# Side-chain chemistry at an antibody interface with a winged helix-turn-helix regulator

A protein surface that mixes hydrocarbon with polar groups poses a double problem: a binder must cover the greasy side chains without leaving amides and charges stripped of water and unpaired. The site examined here, on a winged helix-turn-helix transcriptional regulator from Acinetobacter, is such a surface. It is largely helical, with methionine, phenylalanine and leucine lying alongside glutamine, aspartate and lysine.

The target sequence, which may be one domain of the protein, is: MSTYTEIFDMMIFTLSQFAQSGKALNTKEIQNLLDVSQRTAQRICKELNESGWLEYRKVGREKLYSASVKTKELFKVAL

The starting binder, an antibody Fv, is: VH: EVTLKESGPALVKPTQTLTLTCTFSGFSLSNAAVGVGWIRQPPGKALEWLANIWPADVKFYNPSLKNRLTISKDTSKNQVVLTMTNMDPVDTATYYCARAFLYILDVWGQGTMVTVSS VL: DIQMTQSPSSLSASVGDRVTITCLASEDINNNLAWYQQKPGKAPKLLIYAADSLLSGVPSRFSGSGSGTDYTLTISSLQPEDFATYYCQQGGLSLFTFGGGTKVEIK

The predicted pose of the binder on its target:
Amino acid sequence: MSTYTEIFDMMIFTLSQFAQSGKALNTKEIQNLLDVSQRTAQRICKELNESGWLEYRKVGREKLYSASVKTKELFKVAL
Amino acid sequence: EVTLKESGPALVKPTQTLTLTCTFSGFSLSNAAVGVGWIRQPPGKALEWLANIWPADVKFYNPSLKNRLTISKDTSKNQVVLTMTNMDPVDTATYYCARAFLYILDVWGQGTMVTVSS
Amino acid sequence: DIQMTQSPSSLSASVGDRVTITCLASEDINNNLAWYQQKPGKAPKLLIYAADSLLSGVPSRFSGSGSGTDYTLTISSLQPEDFATYYCQQGGLSLFTFGGGTKVEIK
């Protein structure tokens, strides 16, 4: 599996968890969810925010990320 | 047609390690939102989720059993493997694997009965 | 982790009765709730996902409702083939939890 496919799978999974759960998570919670380094979790969140898939609100010193409308629409399920 | 089938021993002795294999067809672990989960059901009792695994190799375990469970996949063989250590008679149950689309367990295997006794 | 409290644990009903089963989540689960039917000796079968969406092929007498922490499965007019055990399940953040089940029996 190529490095690009591995990154893509991780990004899609991350968005699915935000859209599905409806929760706002800080980078530590995302690090734990994905079992990745702190740097990787921060980069995932930053890139997904900059591309419009995640939004965030500041709470104290932390950013709480949540799914954007774009992400919620992508993961609407019809079976 | 999507199908899943559980395989493994029907009888395990206390303290031994159980290894179960889920072999599936009609889908692959290539869609990041599609995973495989393991669920068990003791005779006459409720369903209990055990673990799930996703294409990104992200894994989740029932917190009460986390130290006893290992889940892995072989994408080329369309297989998912569950290992459960230190089996006890209370672990006697039917073990199911199922396809997960997000949180939704939409297709289940038939189940395999595992009895733990001396 | 999230707890699912399902009630009642069992009930007896007659064909034609309206049956209501409830699940309470220990925290808001954002409608990430599925309902399953299980008959003796068989694997569970998905009925409802997203709290209120019927899977294709499921009879319209089944309905789901609720939001937040409170969810309900209703069978509007019980049929002979509906005598089974029903389970709710939540799956937020990929940690799944089943309710304790509700056995629906012939009165």

Numbering runs sequentially along each chain. Antibody residues are marked HC (heavy chain) or LC (light chain), and unmarked residues belong to the target. Structures and binding effects alike come from computer modelling of the interface, not from measurement. Each variant is built on the current lead, initially the starting design, and compared with it.

## Variant 1: LC Leu93 to valine

Valine in place of LC Leu93 shortens a CDR-L3 side chain that rests against the target's Ser21, Lys23 and Leu33. The modelled interaction gets much weaker, and the starting design remains the current lead. No reliable binding geometry emerges. Valine branches closer to the backbone and may be unable to reach the surface that leucine covers.

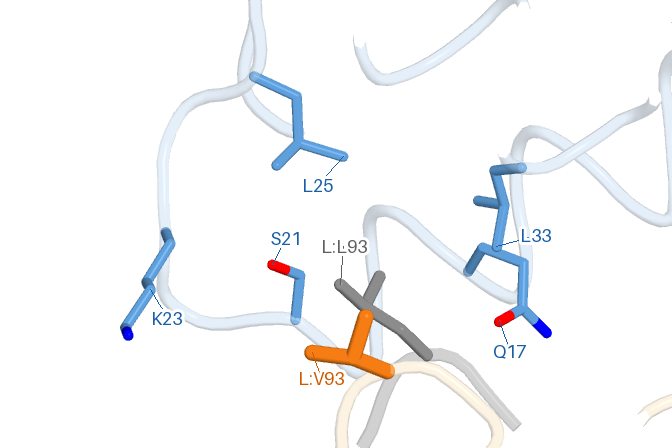
Valine (orange) in place of LC Leu93 (gray), with target residues including Ser21, Lys23 and Leu33 in blue. Only one of the repeated predictions is pictured each time, with dashes for its possible hydrogen bonds; the text follows the consensus of the predictions, so the two can differ.

## Variant 2: HC Asp57 to asparagine, LC Ser94 to glycine, LC Phe96 to tryptophan

This variant puts asparagine in place of HC Asp57, glycine in place of LC Ser94 and tryptophan in place of LC Phe96. Only the serine, in CDR-L3, has a consistent partner, hydrogen bonding to Gln17 through both backbone and side chain. The swaps weaken the modelled interaction and are dropped. The complex is too uncertain to interpret, though losing the serine hydroxyl is a plausible cost.

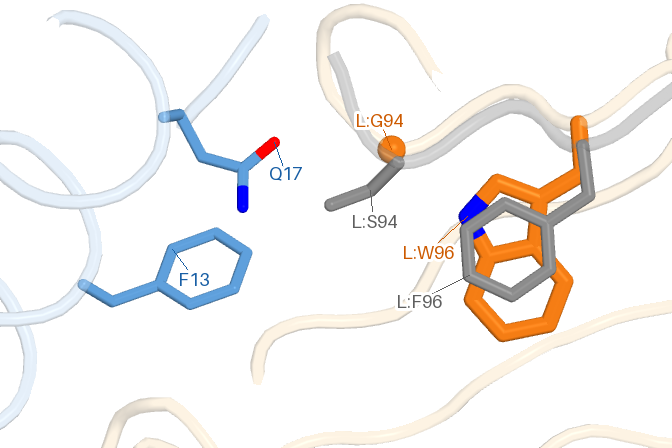
Glycine in place of LC Ser94 and tryptophan in place of LC Phe96, with target Phe13 and Gln17.

## Variant 3: HC Tyr103 to leucine, LC Tyr49 to phenylalanine, LC Leu55 to isoleucine

Leucine in place of HC Tyr103 alters a CDR-H3 contact with Gln20. With it come phenylalanine in place of framework LC Tyr49, which lies along Val77, Ala78 and Leu79 and hydrogen bonds to the Leu79 backbone, and isoleucine in place of LC Leu55, which touches Leu79. The modelled interaction becomes far weaker, so none is kept. Removing the tyrosine hydroxyls may contribute, but there is no dependable structure to show it.

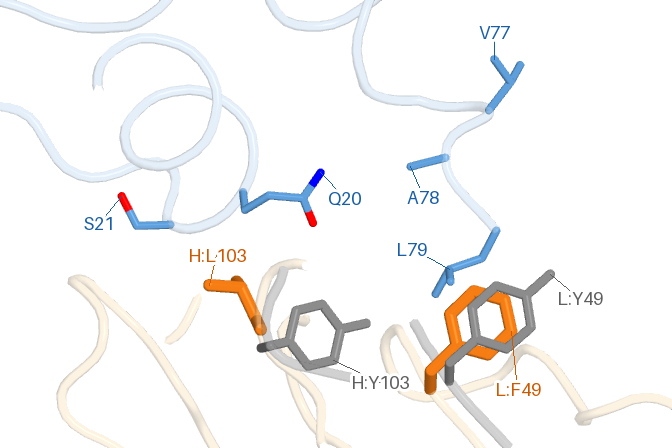
Phenylalanine in place of LC Tyr49 and leucine in place of HC Tyr103, with target Gln20, Val77, Ala78 and Leu79.

## Variant 4: HC Ala33 to leucine, HC Val58 to isoleucine, LC Phe96 to tryptophan

Here leucine stands in place of HC Ala33 in CDR-H1, isoleucine in place of HC Val58 in CDR-H2, and tryptophan in place of LC Phe96. Of the old residues, only the valine steadily touches the target, at Met10 and Phe13. The modelled interaction gets stronger, and this variant becomes the current lead, carrying all three swaps forward.

HC Leu33 reaches Ile12 and Phe75, HC Ile58 meets Phe13 and Leu34, and LC Trp96 finds no lasting partner. Elsewhere, LC Tyr49 leaves Val77 and Ala78, and LC Leu55 leaves Leu79. Burying more hydrophobic surface probably helps, although no single swap can be credited.

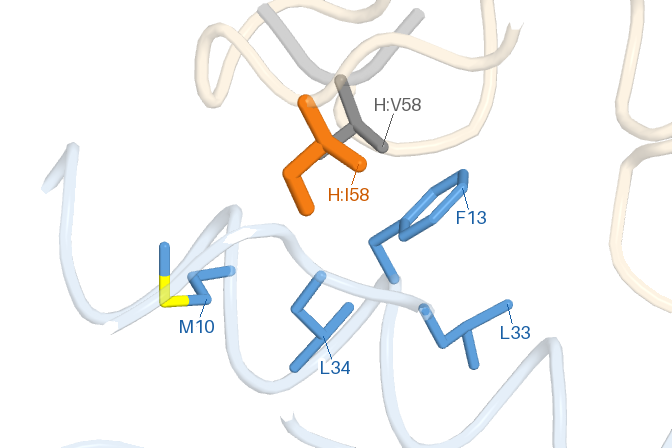
Isoleucine in place of HC Val58, with target Met10, Phe13, Leu33 and Leu34.

## Variant 5: HC Ile58 to glutamine, HC Tyr103 to lysine, LC Glu27 to serine

Glutamine in place of HC Ile58 changes the contact with Phe13 and Leu34, and lysine in place of HC Tyr103 changes that with Gln20. Serine in place of LC Glu27 alters the CDR-L1 residue that forms a salt bridge with Lys23. A much weaker modelled interaction results, with no trustworthy arrangement of the partners, and the current lead stands. Both the missing charge pair and an amide facing hydrocarbon could be responsible.

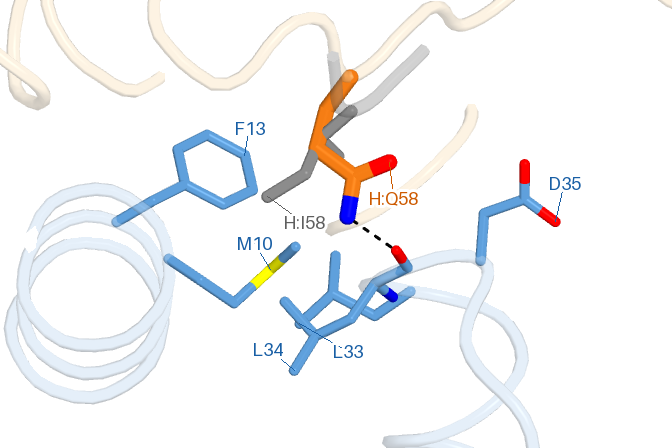
Glutamine in place of HC Ile58, with target Met10, Phe13 and Leu34.

## Variant 6: HC Trp54 to valine

Valine in place of HC Trp54 puts a small branched group where a CDR-H2 indole lies against Phe13. The modelled interaction is essentially unchanged, and the swap is not adopted. Valine still touches Phe13, while HC Ile58 picks up Met10, suggesting that an aromatic ring is dispensable here.

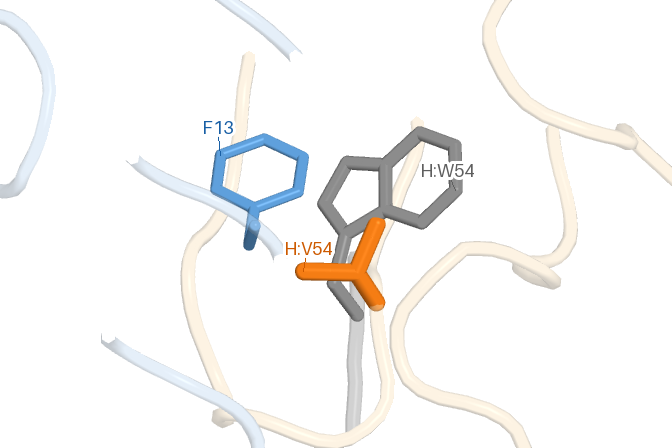
Valine in place of HC Trp54, beside target Phe13.

## Variant 7: HC Ser30 to glycine

Glycine in place of HC Ser30 trims a CDR-H1 residue that only grazes Asp9. The modelled interaction holds steady, and the current lead keeps its serine. Glycine is similarly peripheral, and HC Ile58 again gains Met10. The hydroxyl apparently contributes little.

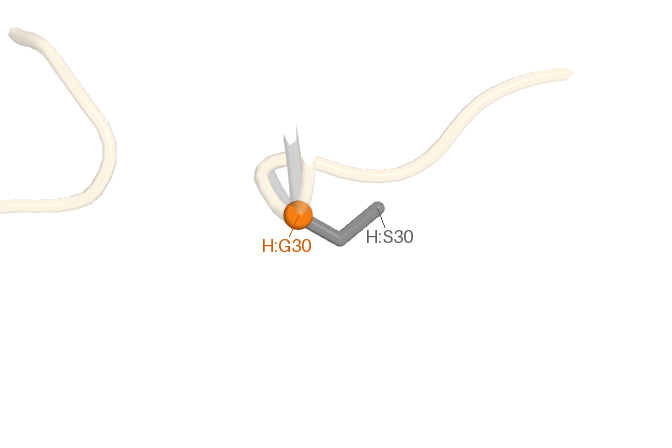
Glycine in place of HC Ser30, with no target residue near enough to draw.

## Variant 8: HC Trp54 to leucine

Leucine in place of HC Trp54 presents another aliphatic group to Phe13. This time the modelled interaction weakens, and tryptophan stays. Leucine keeps the Phe13 contact and HC Phe101 gains Ala78, but HC Ala56 loses Met10 and LC Ser94 loses its backbone hydrogen bond to Gln17. Since valine is tolerated, these indirect shifts seem a likelier cause than reduced size.

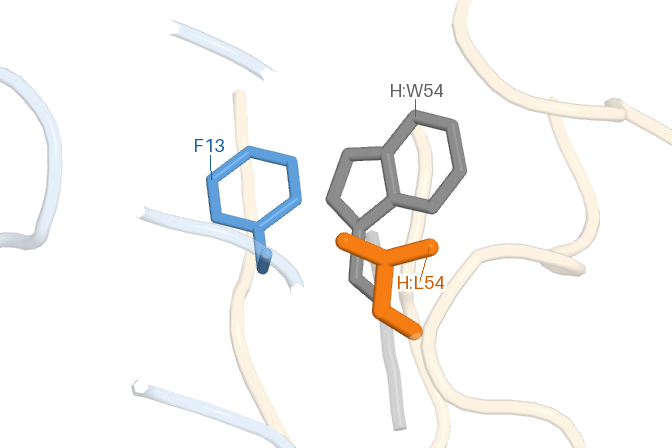
Leucine in place of HC Trp54, beside target Phe13.

## Variant 9: HC Tyr103 to tryptophan

Tryptophan in place of HC Tyr103 enlarges the ring next to Gln20. The modelled interaction stays about level, so tyrosine is retained. The indole also rests on Gln20, and LC Tyr49 regains Ala78. Either flat ring seems able to cover this glutamine.

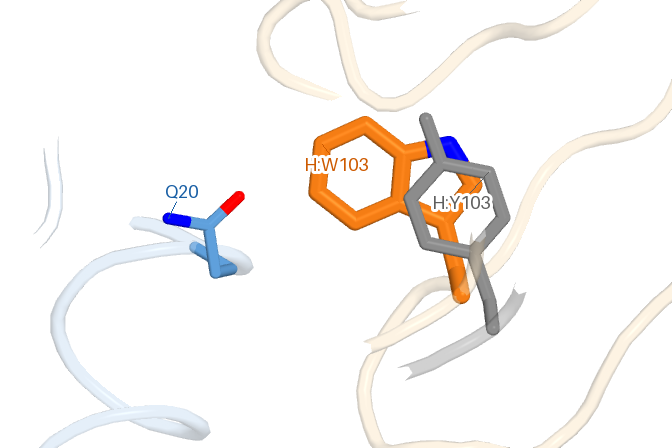
Tryptophan in place of HC Tyr103, beside target Gln20.

## Variant 10: HC Ser30 to tyrosine, HC Ala32 to aspartate, HC Phe101 to methionine

The swaps are tyrosine in place of HC Ser30, at the edge of Asp9; aspartate in place of HC Ala32, which sits against Asp9 and Ile12; and methionine in place of HC Phe101, which touches Leu79 in the current lead. The modelled interaction weakens sharply, and the variant is discarded. Its contacts cannot be assigned, but a new carboxylate beside Asp9 could well be repelled.

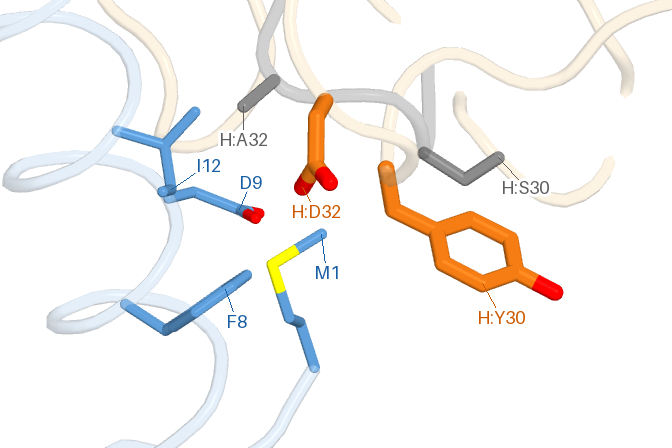
Aspartate in place of HC Ala32 and tyrosine in place of HC Ser30, with target Phe8, Asp9 and Ile12.

## Variant 11: LC Asn30 to histidine

Histidine in place of LC Asn30 exchanges a CDR-L1 amide that hydrogen bonds to the Gln20 backbone. The result is a weaker modelled interaction, and asparagine stays. Histidine bonds to the Ser21 backbone instead and leans on Ser21 and Gly22. Hydrogen bonds depend on distance and angle, so the original pairing may simply fit better.

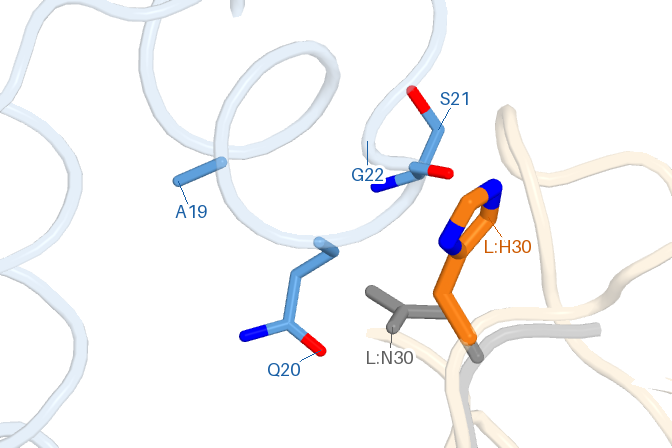
Histidine in place of LC Asn30, with target Gln20, Ser21 and Gly22.

## Variant 12: HC Phe60 to methionine

Methionine in place of HC Phe60 substitutes a flexible chain for a CDR-H2 ring spanning Phe13 and target Leu33. The modelled interaction gets weaker, leaving the current lead unchanged. Methionine retains only Phe13, and although LC Leu93 gains Leu25, LC Ser94 no longer hydrogen bonds to Gln17. The ring may both cover the hydrophobic patch and steady the nearby polar contacts.

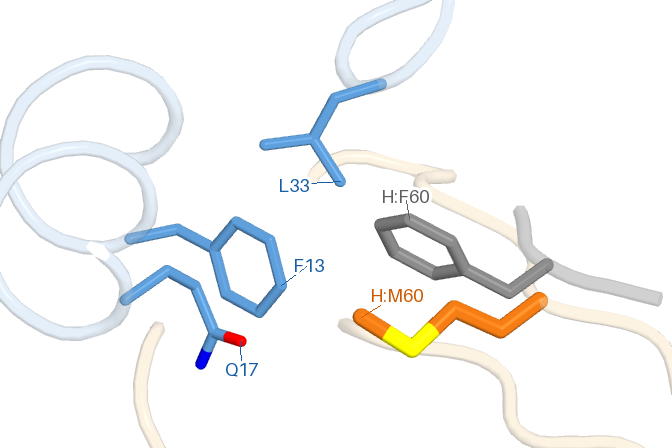
Methionine in place of HC Phe60, with target Phe13, Gln17 and Leu33.

## Variant 13: HC Ala32 to leucine, HC Leu33 to aspartate, HC Trp54 to tyrosine

This variant has leucine in place of HC Ala32, which faces Asp9 and Ile12; aspartate in place of HC Leu33, which covers Ile12 and Phe75; and tyrosine in place of HC Trp54, next to Phe13. The modelled interaction is far weaker, and all three are dropped. No convincing complex is predicted. Burying a charge against hydrocarbon is one likely cost, and crowding at the alanine's position is another.

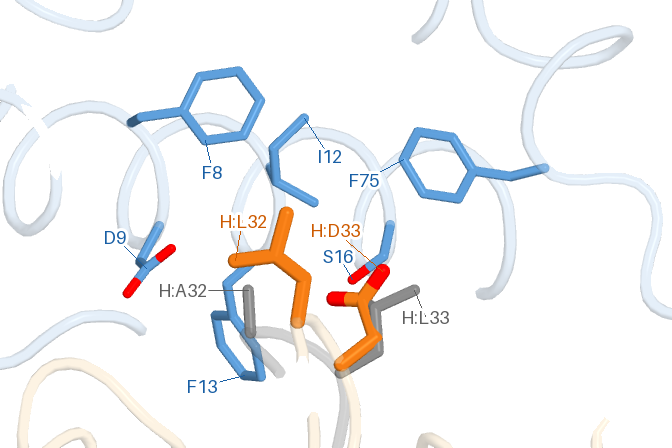
Leucine in place of HC Ala32 and aspartate in place of HC Leu33, with target Asp9, Ile12 and Phe75.

## Variant 14: LC Leu93 to serine

Serine in place of LC Leu93 sets a small polar group where leucine meets Ser21, Lys23 and target Leu33. The swap weakens the modelled interaction and is not kept. Serine merely brushes Gln20, and neighbouring LC Ser94 loses its backbone bond to Gln17. Together with the valine result, this suggests that the position needs leucine's reach.

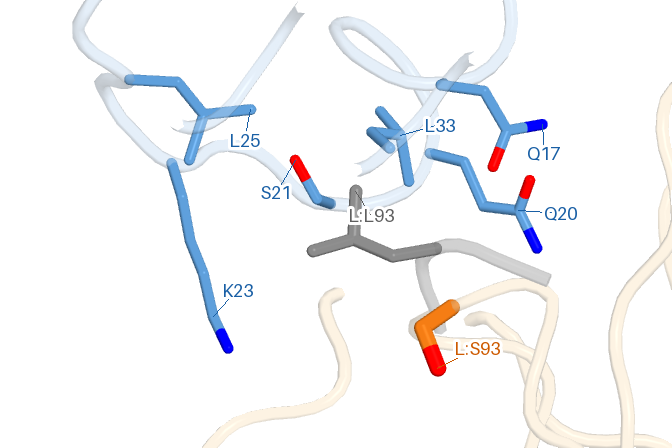
Serine in place of LC Leu93, with target Gln17, Gln20, Ser21, Lys23 and Leu33.

## Variant 15: HC Trp54 to methionine

Methionine in place of HC Trp54 puts an unbranched chain at the Phe13 contact. The modelled interaction comes out weaker, so tryptophan remains. Methionine touches Phe13 and LC Leu93 gains Leu25, but the hydrogen bonds between LC Ser94 and Gln17 disappear. Leucine here also disturbs that pairing whereas valine does not, which may explain their different outcomes.

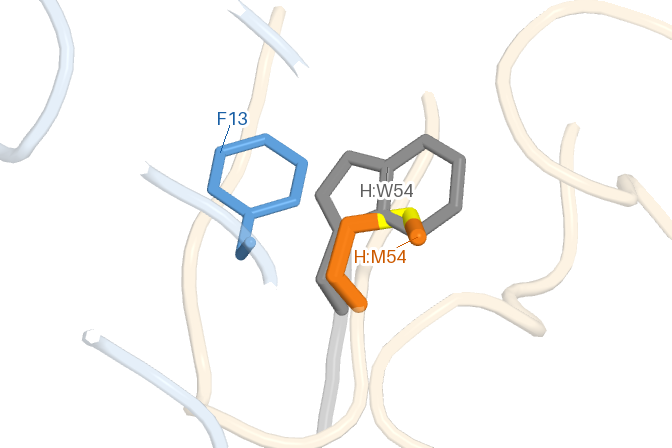
Methionine in place of HC Trp54, beside target Phe13.

## Variant 16: HC Ile58 to valine, HC Leu102 to tyrosine, LC Asn30 to threonine

Valine returns in place of HC Ile58, which contacts Phe13 and Leu34. It is joined by tyrosine in place of HC Leu102, a CDR-H3 neighbour of Gln20 and Leu79, and threonine in place of LC Asn30, partner of the Gln20 backbone. Together they yield a weaker modelled interaction and are set aside.

Valine meets Met10 and Phe13, and threonine bonds to the Ser21 backbone. Tyrosine spreads over Ser16, Gln20, Phe75 and Val77 and hydrogen bonds to the Phe75 backbone. LC Tyr49 regains Val77, while LC Leu93 loses Lys23. The shift from Gln20 to Ser21 echoes the histidine variant and may offset the tyrosine's broader contact, but the effects cannot be separated.

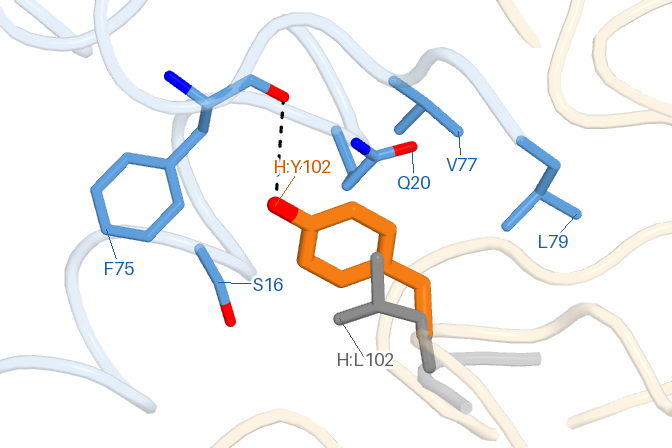
Tyrosine in place of HC Leu102, with target Ser16, Gln20, Phe75, Val77 and Leu79.

## Variant 17: HC Ala32 to glycine, HC Ile58 to valine, LC Asn30 to glycine

Glycine in place of HC Ala32, valine in place of HC Ile58 and glycine in place of LC Asn30 all shorten side chains. The originals engage, respectively, Asp9 and Ile12, Phe13 and Leu34, and the Gln20 backbone. The modelled interaction grows much weaker, and the current lead holds. With the binding geometry unresolved, lost contacts and more flexible loops are only possible explanations.

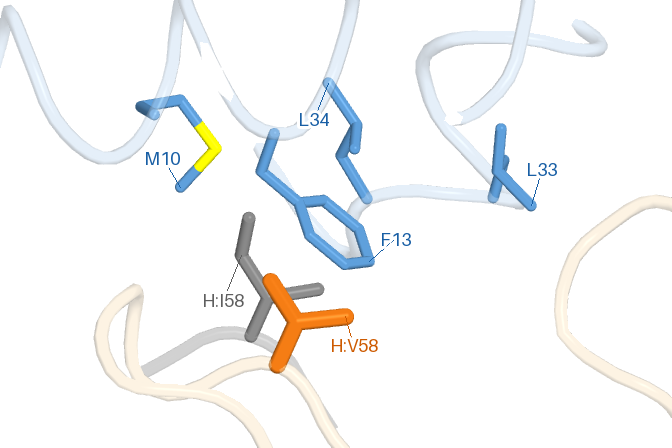
Valine in place of HC Ile58, with target Met10, Phe13, Leu33 and Leu34.

## Variant 18: LC Gly92 to leucine

Leucine in place of LC Gly92 adds a side chain at a CDR-L3 position with no persistent target contact. The modelled interaction strengthens, making this variant the current lead. The leucine lies against Ser21 and Lys23. Lysine has a long hydrocarbon stem, which leucine probably covers while the charged tip remains paired with LC Glu27.

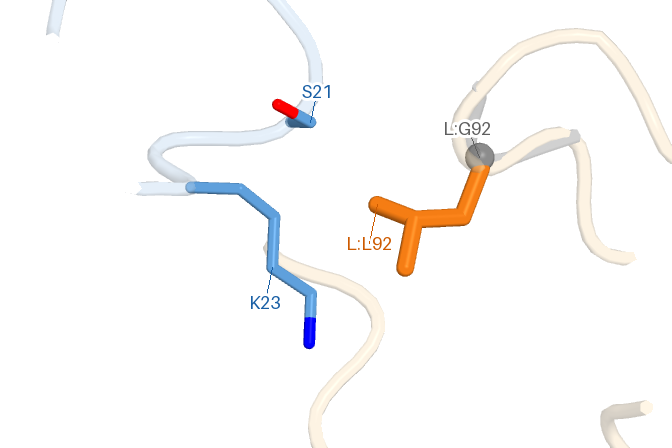
Leucine in place of LC Gly92, with target Ser21 and Lys23.

## The resulting design

Variant 18 is the best design overall, differing from the start by HC Leu33, HC Ile58, LC Leu92 and LC Trp96. Its modelled interaction is much stronger than that of the starting design, although the interface is predicted with only moderate confidence.

Its sequence is: VH: EVTLKESGPALVKPTQTLTLTCTFSGFSLSNALVGVGWIRQPPGKALEWLANIWPADIKFYNPSLKNRLTISKDTSKNQVVLTMTNMDPVDTATYYCARAFLYILDVWGQGTMVTVSS VL: DIQMTQSPSSLSASVGDRVTITCLASEDINNNLAWYQQKPGKAPKLLIYAADSLLSGVPSRFSGSGSGTDYTLTISSLQPEDFATYYCQQGLLSLWTFGGGTKVEIK

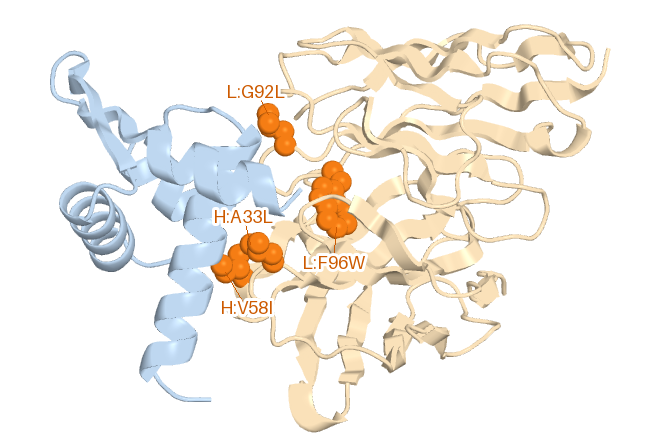
The final complex, with the target in pale blue, the binder in pale orange and side chains that differ from the start as orange spheres.

## What this target asks of a binder

The predictions favor hydrophobic heavy-chain coverage of the target's helices: HC Leu33 on Ile12 and Phe75, HC Ile58 on Met10 and Phe13, and the ring of HC Phe60 across Phe13 and target Leu33. The first two arrive together with LC Trp96, so their individual worth is uncertain. In the light chain, the predictions favor LC Leu92 and LC Leu93 around Ser21 and Lys23, supported by precise polar pairings: LC Asn30 with the Gln20 backbone, LC Ser94 with Gln17 and, on less direct evidence, LC Glu27 with Lys23.

There is some latitude, since HC Ser30 accepts glycine, HC Tyr103 accepts tryptophan and HC Trp54 accepts valine, though not leucine or methionine. The predictions argue against shortening LC Leu93 and against swaps that displace the hydrogen bonds to Gln17 or Gln20, even when other contacts are gained. More tentatively, because the evidence comes from combined swaps, they favor keeping alanine at HC position 32 and keeping charged or polar side chains away from HC positions 33 and 58.